Side-chain substitutions in a minibinder against a bacterial DUF411 protein

The starting design was a helical minibinder of 65 residues that lay with its first and fourth helices against a bacterial DUF411 domain-containing protein. All structures and binding outcomes described here were predicted by computation, and none was measured in an assay.

Target sequence: MHVYKTETCGCCSLWVEHMEAAGFEVTVENLSNADLMALKERHGIPLELTSCHTALAGGYVFEGHIPAQSVKSFLEDSPEVAGLAVPGMPLGSPGMEHPRPQPYDVIAFDGKGNRTVFAHIDPR

Starting binder sequence: NEFELIIKEHRQMIDYFKERYGAENPEKVERAERLLERMKQNREEVLKYPDPYMKFMMEILFGKQ

This is the structural model for those sequences.
Amino acid sequence: MHVYKTETCGCCSLWVEHMEAAGFEVTVENLSNADLMALKERHGIPLELTSCHTALAGGYVFEGHIPAQSVKSFLEDSPEVAGLAVPGMPLGSPGMEHPRPQPYDVIAFDGKGNRTVFAHIDPR
Amino acid sequence: NEFELIIKEHRQMIDYFKERYGAENPEKVERAERLLERMKQNREEVLKYPDPYMKFMMEILFGKQ
């Protein structure tokens, strides 16, 4: 798994640790925000699904603070979509640990504007 | 300087959004610029809590509404 982030993103680094703890081999590349946003565009990540970091694995795009279990389940299924996203930085998502966590959705998206809820996460 | 790098990263994000979506979203640009100005005036807080500021900026620019 290869992760792109900005140099100062602490929550991105915590997400990398979460993925490593779950058994992923992770490599990291720091980009400027301009290059990171261009990368997201090239991978067809819709603006409203954008997060602080972007990961590539198995020919898929993983945008944001996705739970490792969701990534594992998705890769096992090997669906014909572009990838998964957790939009923004939901409190309580991996790397965003917080005493007042919130529910959030893991979204599967394709290159045609279609989206489905892959998983609903309630970290409360 | 980590503070200056944080500010630069937020400036780049605002400028990217402004170039592509600013004409249709002047209120988002205005809110984002105000947040960045507040960050510049709060060095110690920004260095202590960079992730919450990133979250707020992303909510302004890329969130719904």

On helix 1, binder L5 and I6 rested against target T8, while binder E9 hydrogen-bonded to the target's T6–T8 loop. Binder Q12 and M13 met target N33, binder Y16 and R20 converged on target E41, and binder Y21 lay against target L47. On helix 4, binder D51 engaged the backbone of target G10 and C11, binder M54, K55 and M58 gathered around target M89, and binder F62 sat against target M37, L47 and T50. This design was the initial baseline, meaning the best design so far, from which each variant was made.

1. Versus the baseline, the E2R/F56E/F62K/G63A variant was predicted to be much the weaker binder. It could not be placed reliably on the target. Of the replaced residues, only F62 had made substantial contact, so a plausible cause was the arrival of a charged lysine at the largely nonpolar patch of target M37, L47 and T50. The other substitutions may also have contributed.

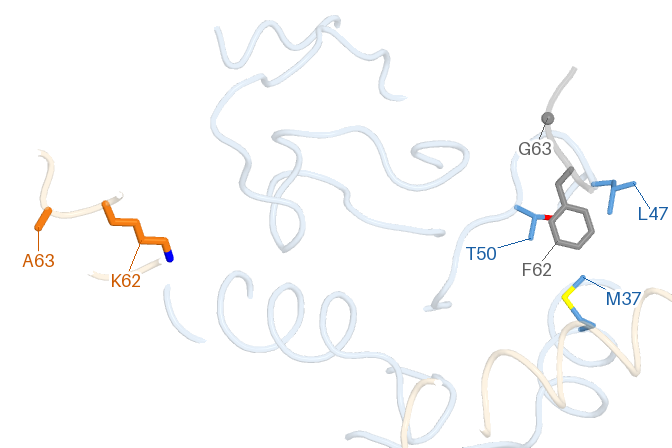
F62K and G63A on the baseline pose near target M37, L47 and T50, with old side chains gray, new ones orange and target residues blue. The close-ups each come from a single predicted structure, whose polar contacts are dashed; the text counts only contacts that most of the models share.

2. For E2Y/L5H/M54N/F62H, the computation gave far weaker binding. No dependable bound arrangement emerged. Binder L5 had lain against target E7 and T8, binder M54 against target M89, and binder F62 against the nonpolar patch. Making all of them more polar probably eroded hydrophobic packing on both helices.

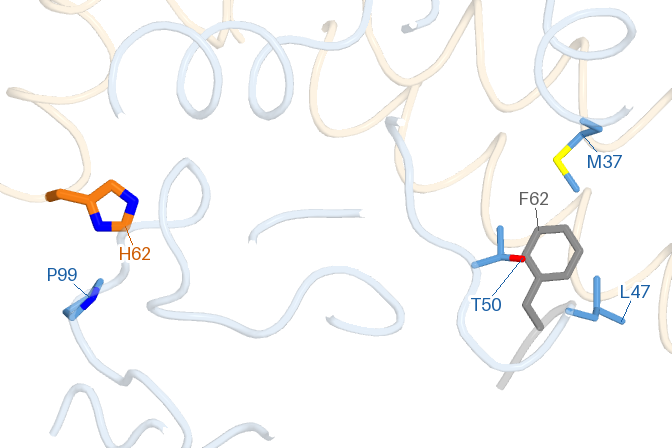
F62H on the baseline pose, beside target M37, L47, T50 and P99.

3. With L5F/H10F/F62R, the complex was expected to form far less readily. The binder's position was left uncertain. Arginine put a charge where F62 had covered target M37 and L47, and the new rings on helix 1 evidently did not compensate. They may have been burdens themselves, since phenylalanine is bulkier than the leucine that had fitted beside target T8.

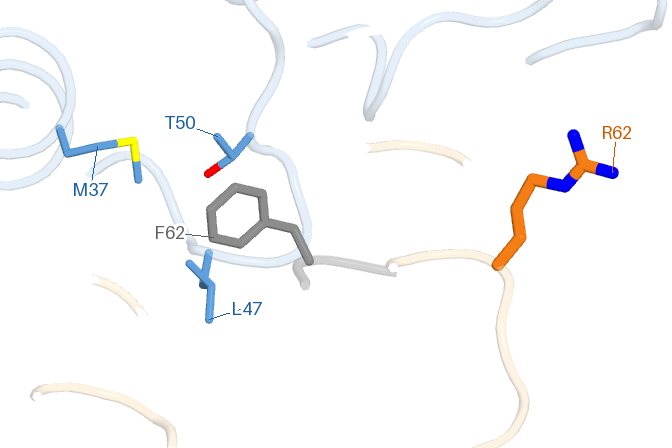
F62R on the baseline pose, with target M37, L47 and T50.

4. In terms of predicted binding, E2R/Q12E/F56A was a large improvement, and it became the baseline. Binder R2 lay against target T8, which E2 had only grazed, and binder M54 gained contact with target C52. Binder E12 kept the glutamine's packing and hydrogen bond to the backbone of target N33, while position 56 had no persistent contact before or after. Arginine's longer reach may have helped, but these modest changes did not fully explain the gain or single out one substitution.

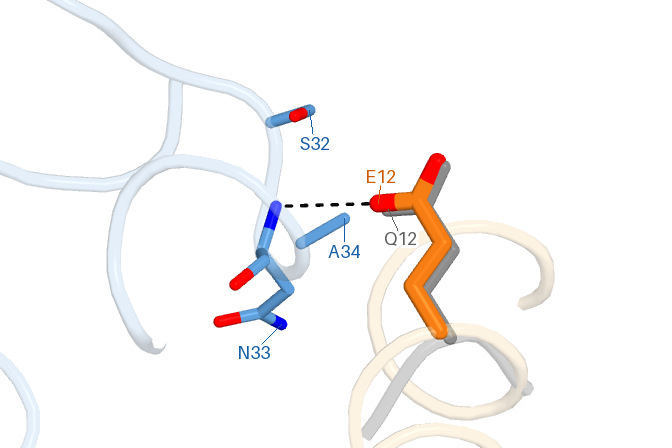
Q12E beside target S32, N33 and A34.

5. Against the new baseline, the E12Q/F62K variant was modelled as a far weaker binder. It adopted a different pose, in which K62 made no lasting contact and Q12 hydrogen-bonded to target N33 without the former packing. Because glutamine at position 12 had been compatible with the starting pose, the loss of F62 seemed the likelier reason for the shift.

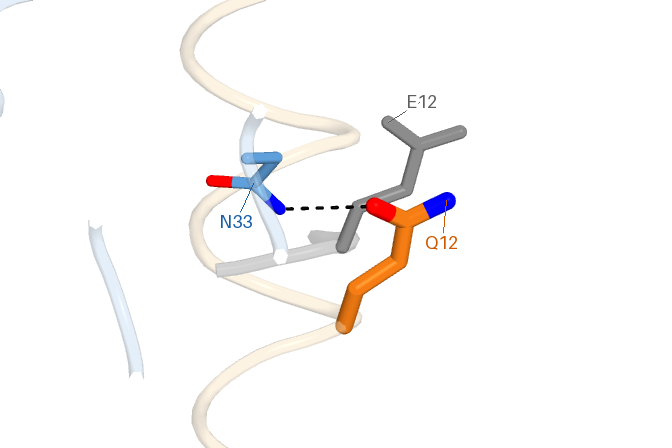
E12Q beside target N33, with the baseline binder superimposed on the variant's pose.

6. Much weaker binding was computed for R2S/I6L/F62Q. The variant had no well-defined placement. Binder R2 and I6 had both touched target T8, and a short serine and a differently branched leucine may have fitted there less well. Glutamine at position 62 was neutral, which suggested that polarity or loss of the ring could be costly even without a charge.

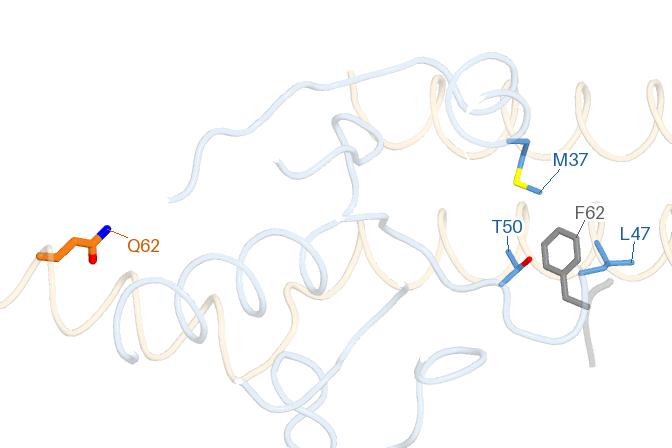
F62Q on the baseline pose, near target M37, L47 and T50.

7. A binder carrying E9I/Y16F/D51S was predicted to form its complex much less readily. Its contacts could not be assigned with confidence. Isoleucine could not reproduce the side-chain hydrogen bonds from binder E9 to target E7 and T8, and phenylalanine lacked the hydroxyl that binder Y16 had offered target E41. Serine may also have been too short to replace binder D51 at the backbone of target C11.

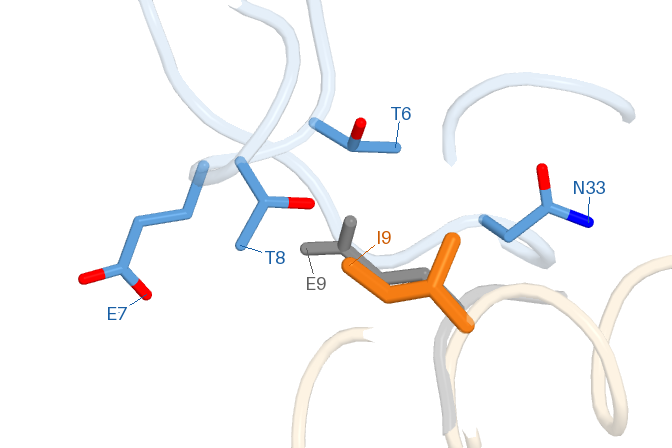
E9I among target T6, E7, T8 and N33.

8. For modelled binding, E9F/Y21H/F62L was a large step backward. No reliable pose was found. Phenylalanine removed the carboxylate facing the target's T6–T8 loop, while binder Y21 and F62, both neighbours of target L47, became smaller. Leucine preserved hydrophobicity at position 62, but the accompanying substitutions obscured whether that was sufficient.

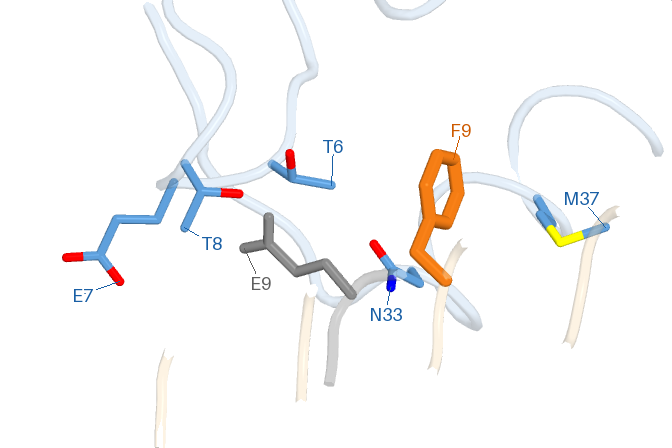
E9F with target T6, E7, T8, N33 and M37.

9. Compared with the baseline, the K55R/M58I variant was predicted to be the stronger binder, and both substitutions were carried forward. Binder R55 retained lysine's hydrogen bond to the backbone of target M89 and its packing against target M89 and L91. Binder I58 still met target S51, C52 and M89 but no longer reached target T50. The contacts alone did not account for the gain, although a less flexible isoleucine or a broader guanidinium group may have steadied the fit.

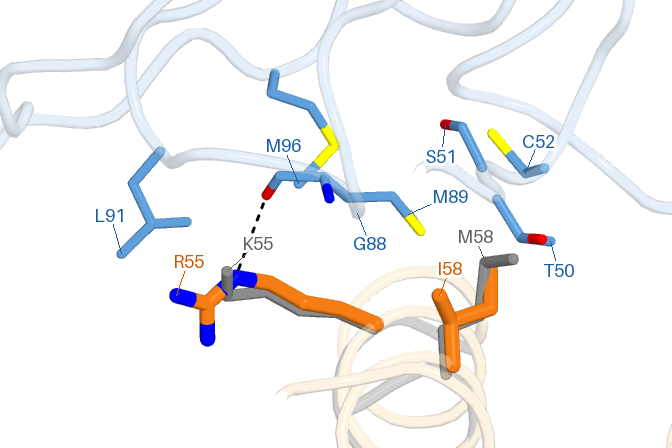
M58I and K55R with target T50, S51, C52, M89 and L91.

10. The computed result for R2K/I6M/F17Q was far weaker binding. The variant found no convincing position on the target. In the baseline, binder I6 had rested on target T8, whereas binder R2 and F17 had only brushed target T8 and L47, respectively. Such light contacts explained little, and it was possible that F17 had helped to support the binder's own fold.

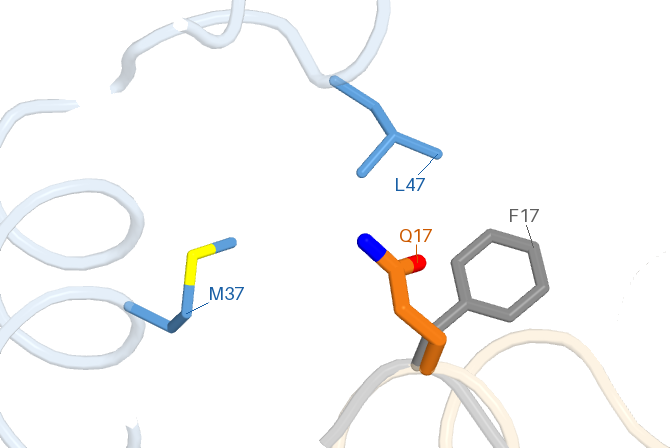
F17Q on the baseline pose, near target M37 and L47.

11. After N1S/N25F, the complex was expected to form about as readily as before, and the baseline was retained. Both positions lay in binder loops and had no sustained contact with the target in either design. This probably explained why even a large aromatic side chain made little difference.

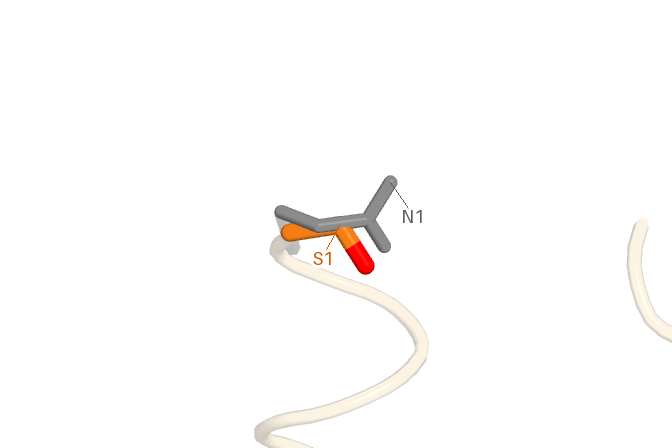
N1S, with no target residue near enough to be drawn.

12. In predicted binding, E12L/Y16A/D51Y/F62N fell far behind the baseline. The bound arrangement was unresolved. The substitutions removed side chains that had hydrogen-bonded to target N33, E41 and C11, along with the ring covering the nonpolar patch. Tyrosine may also have been too bulky beside target C11, but no single cause could be separated.

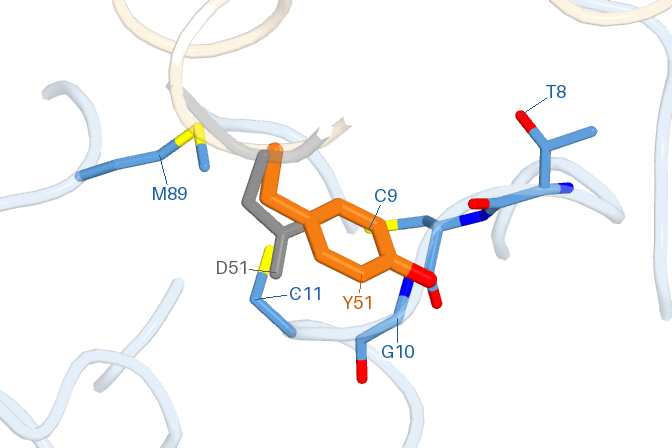
D51Y on the baseline pose, with target T8, C9, G10, C11 and M89.

13. Relative to the baseline, the E12K/Y16N variant was predicted to bind much more weakly. It lacked a trustworthy pose. Lysine reversed the charge beside target N33, and asparagine was probably too short both to lie on target M37 and to reach target E41, as Y16 had done. Retaining F62 and E9 was therefore not enough to secure the modelled interface.

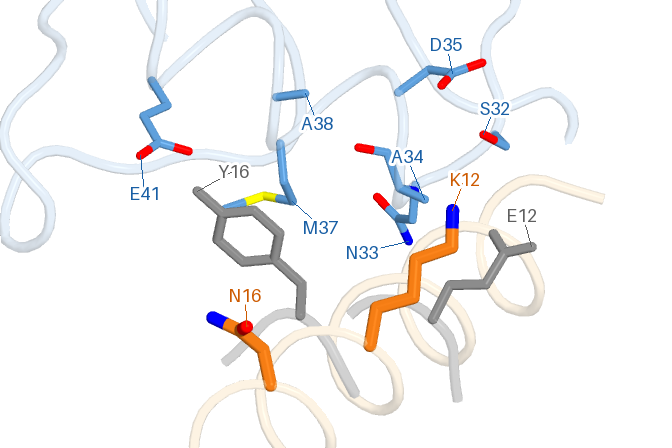
Y16N and E12K on the baseline pose, along target N33, A34, M37, A38 and E41.

14. For E9I/R20I, binding was computed to be greatly weakened. No clear placement was obtained. Binder E9 had hydrogen-bonded to the target's T6–T8 loop, and binder R20 had formed a salt bridge with target E41. Isoleucine could supply neither interaction, so helix 1 presumably lost polar anchoring at well-separated points.

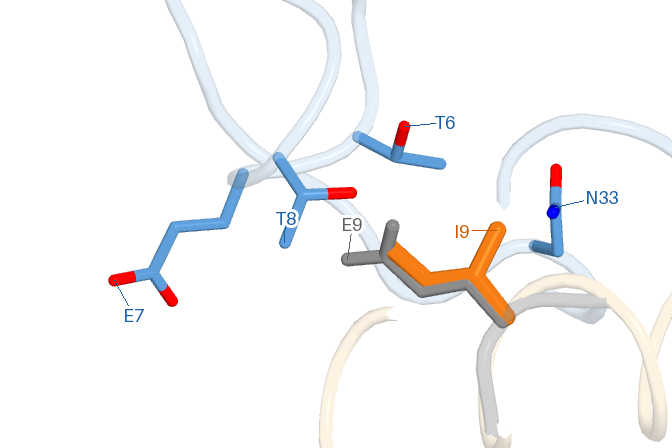
E9I on the baseline pose, beside target T6, E7, T8 and N33.

15. With E9S/R20L in the binder, the complex was predicted to form far less readily. Binder S9 hydrogen-bonded to target N33 but made no contact with the T6–T8 loop, and binder L5 also lost its hold on target E7 and T8. Binder L20 merely skimmed target E41 where the salt bridge had been. A new hydrogen bond from binder E12 to the backbone of target A34 did not offset these losses, which suggested that length and charge mattered at one or both substituted positions.

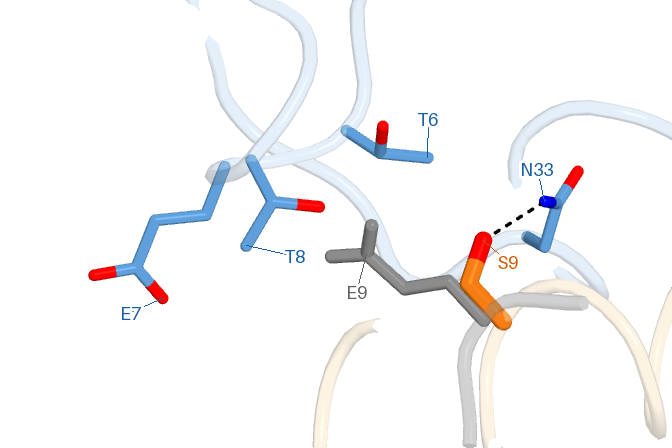
E9S with target T6, E7, T8 and N33.

16. In terms of predicted binding, F3H/K18R/P52M/M54L was an improvement over the baseline, and it was adopted. Binder M52 reached target L91, whereas proline had made no regular contact. Binder L54 stayed against target C52 and M89 but gave up methionine's contact with target C9, and binder R2 gained a hydrogen bond to the backbone of target T8. Binder positions 3 and 18 remained outside the interface. The added nonpolar contact at target L91 was a plausible contributor, though it was not tested alone.

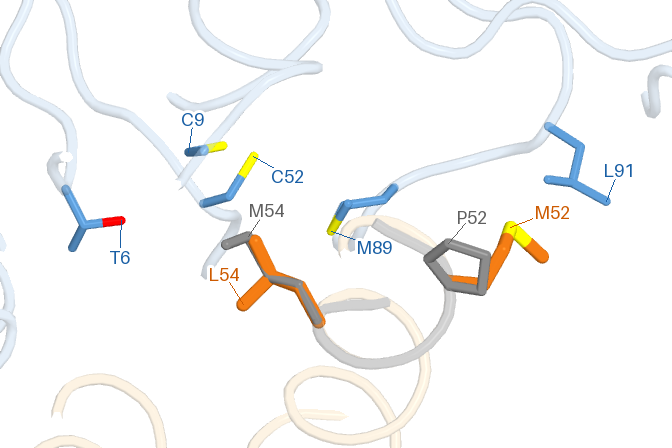
M54L and P52M with target T6, C9, C52, M89 and L91.

The best design overall was variant 16, which carried E2R/F3H/Q12E/K18R/P52M/M54L/K55R/F56A/M58I relative to the starting design. It was predicted to bind far better than that design, and its interface was modelled with confidence.

Final binder sequence: NRHELIIKEHREMIDYFRERYGAENPEKVERAERLLERMKQNREEVLKYPDMYLRAMIEILFGKQ

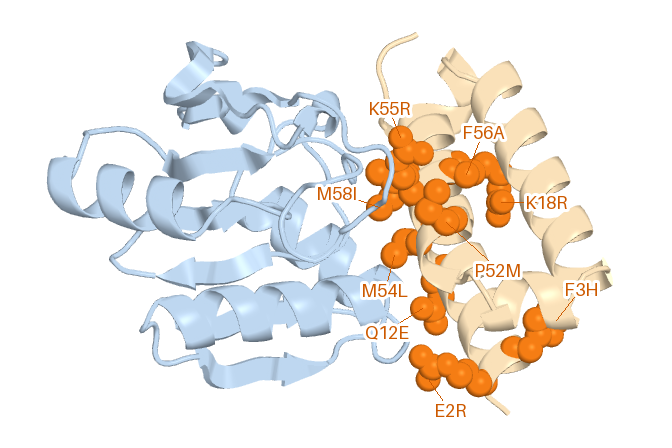
The whole final complex, with the target pale blue, the binder pale orange and side chains that differ from the start as orange spheres.

On helix 1, the predictions favored polar side chains long enough to reach their partners. These were glutamate at binder position 9 for the target's T6–T8 loop, tyrosine at 16 for target M37 and E41, and arginine at 20 for the salt bridge with target E41. Binder R2, L5 and I6 clustered around target T8, binder E12 and M13 met target N33, and binder Y21 lay on target L47.

On helix 4, they favored mainly hydrophobic packing. Binder M52, L54 and I58 covered the surface formed by target C52, M89 and L91, while binder D51 and R55 hydrogen-bonded to the backbone of target C11 and M89, respectively. Phenylalanine at binder position 62 suited the patch of target M37, L47 and T50.

The changes to avoid were polar or charged residues at binder position 62 and the loss of hydrogen-bonding reach along helix 1. Every variant that replaced binder E9, Y16, R20, D51 or F62 was predicted to bind far more weakly. Because substitutions always came in groups, the preference at each position remained an inference.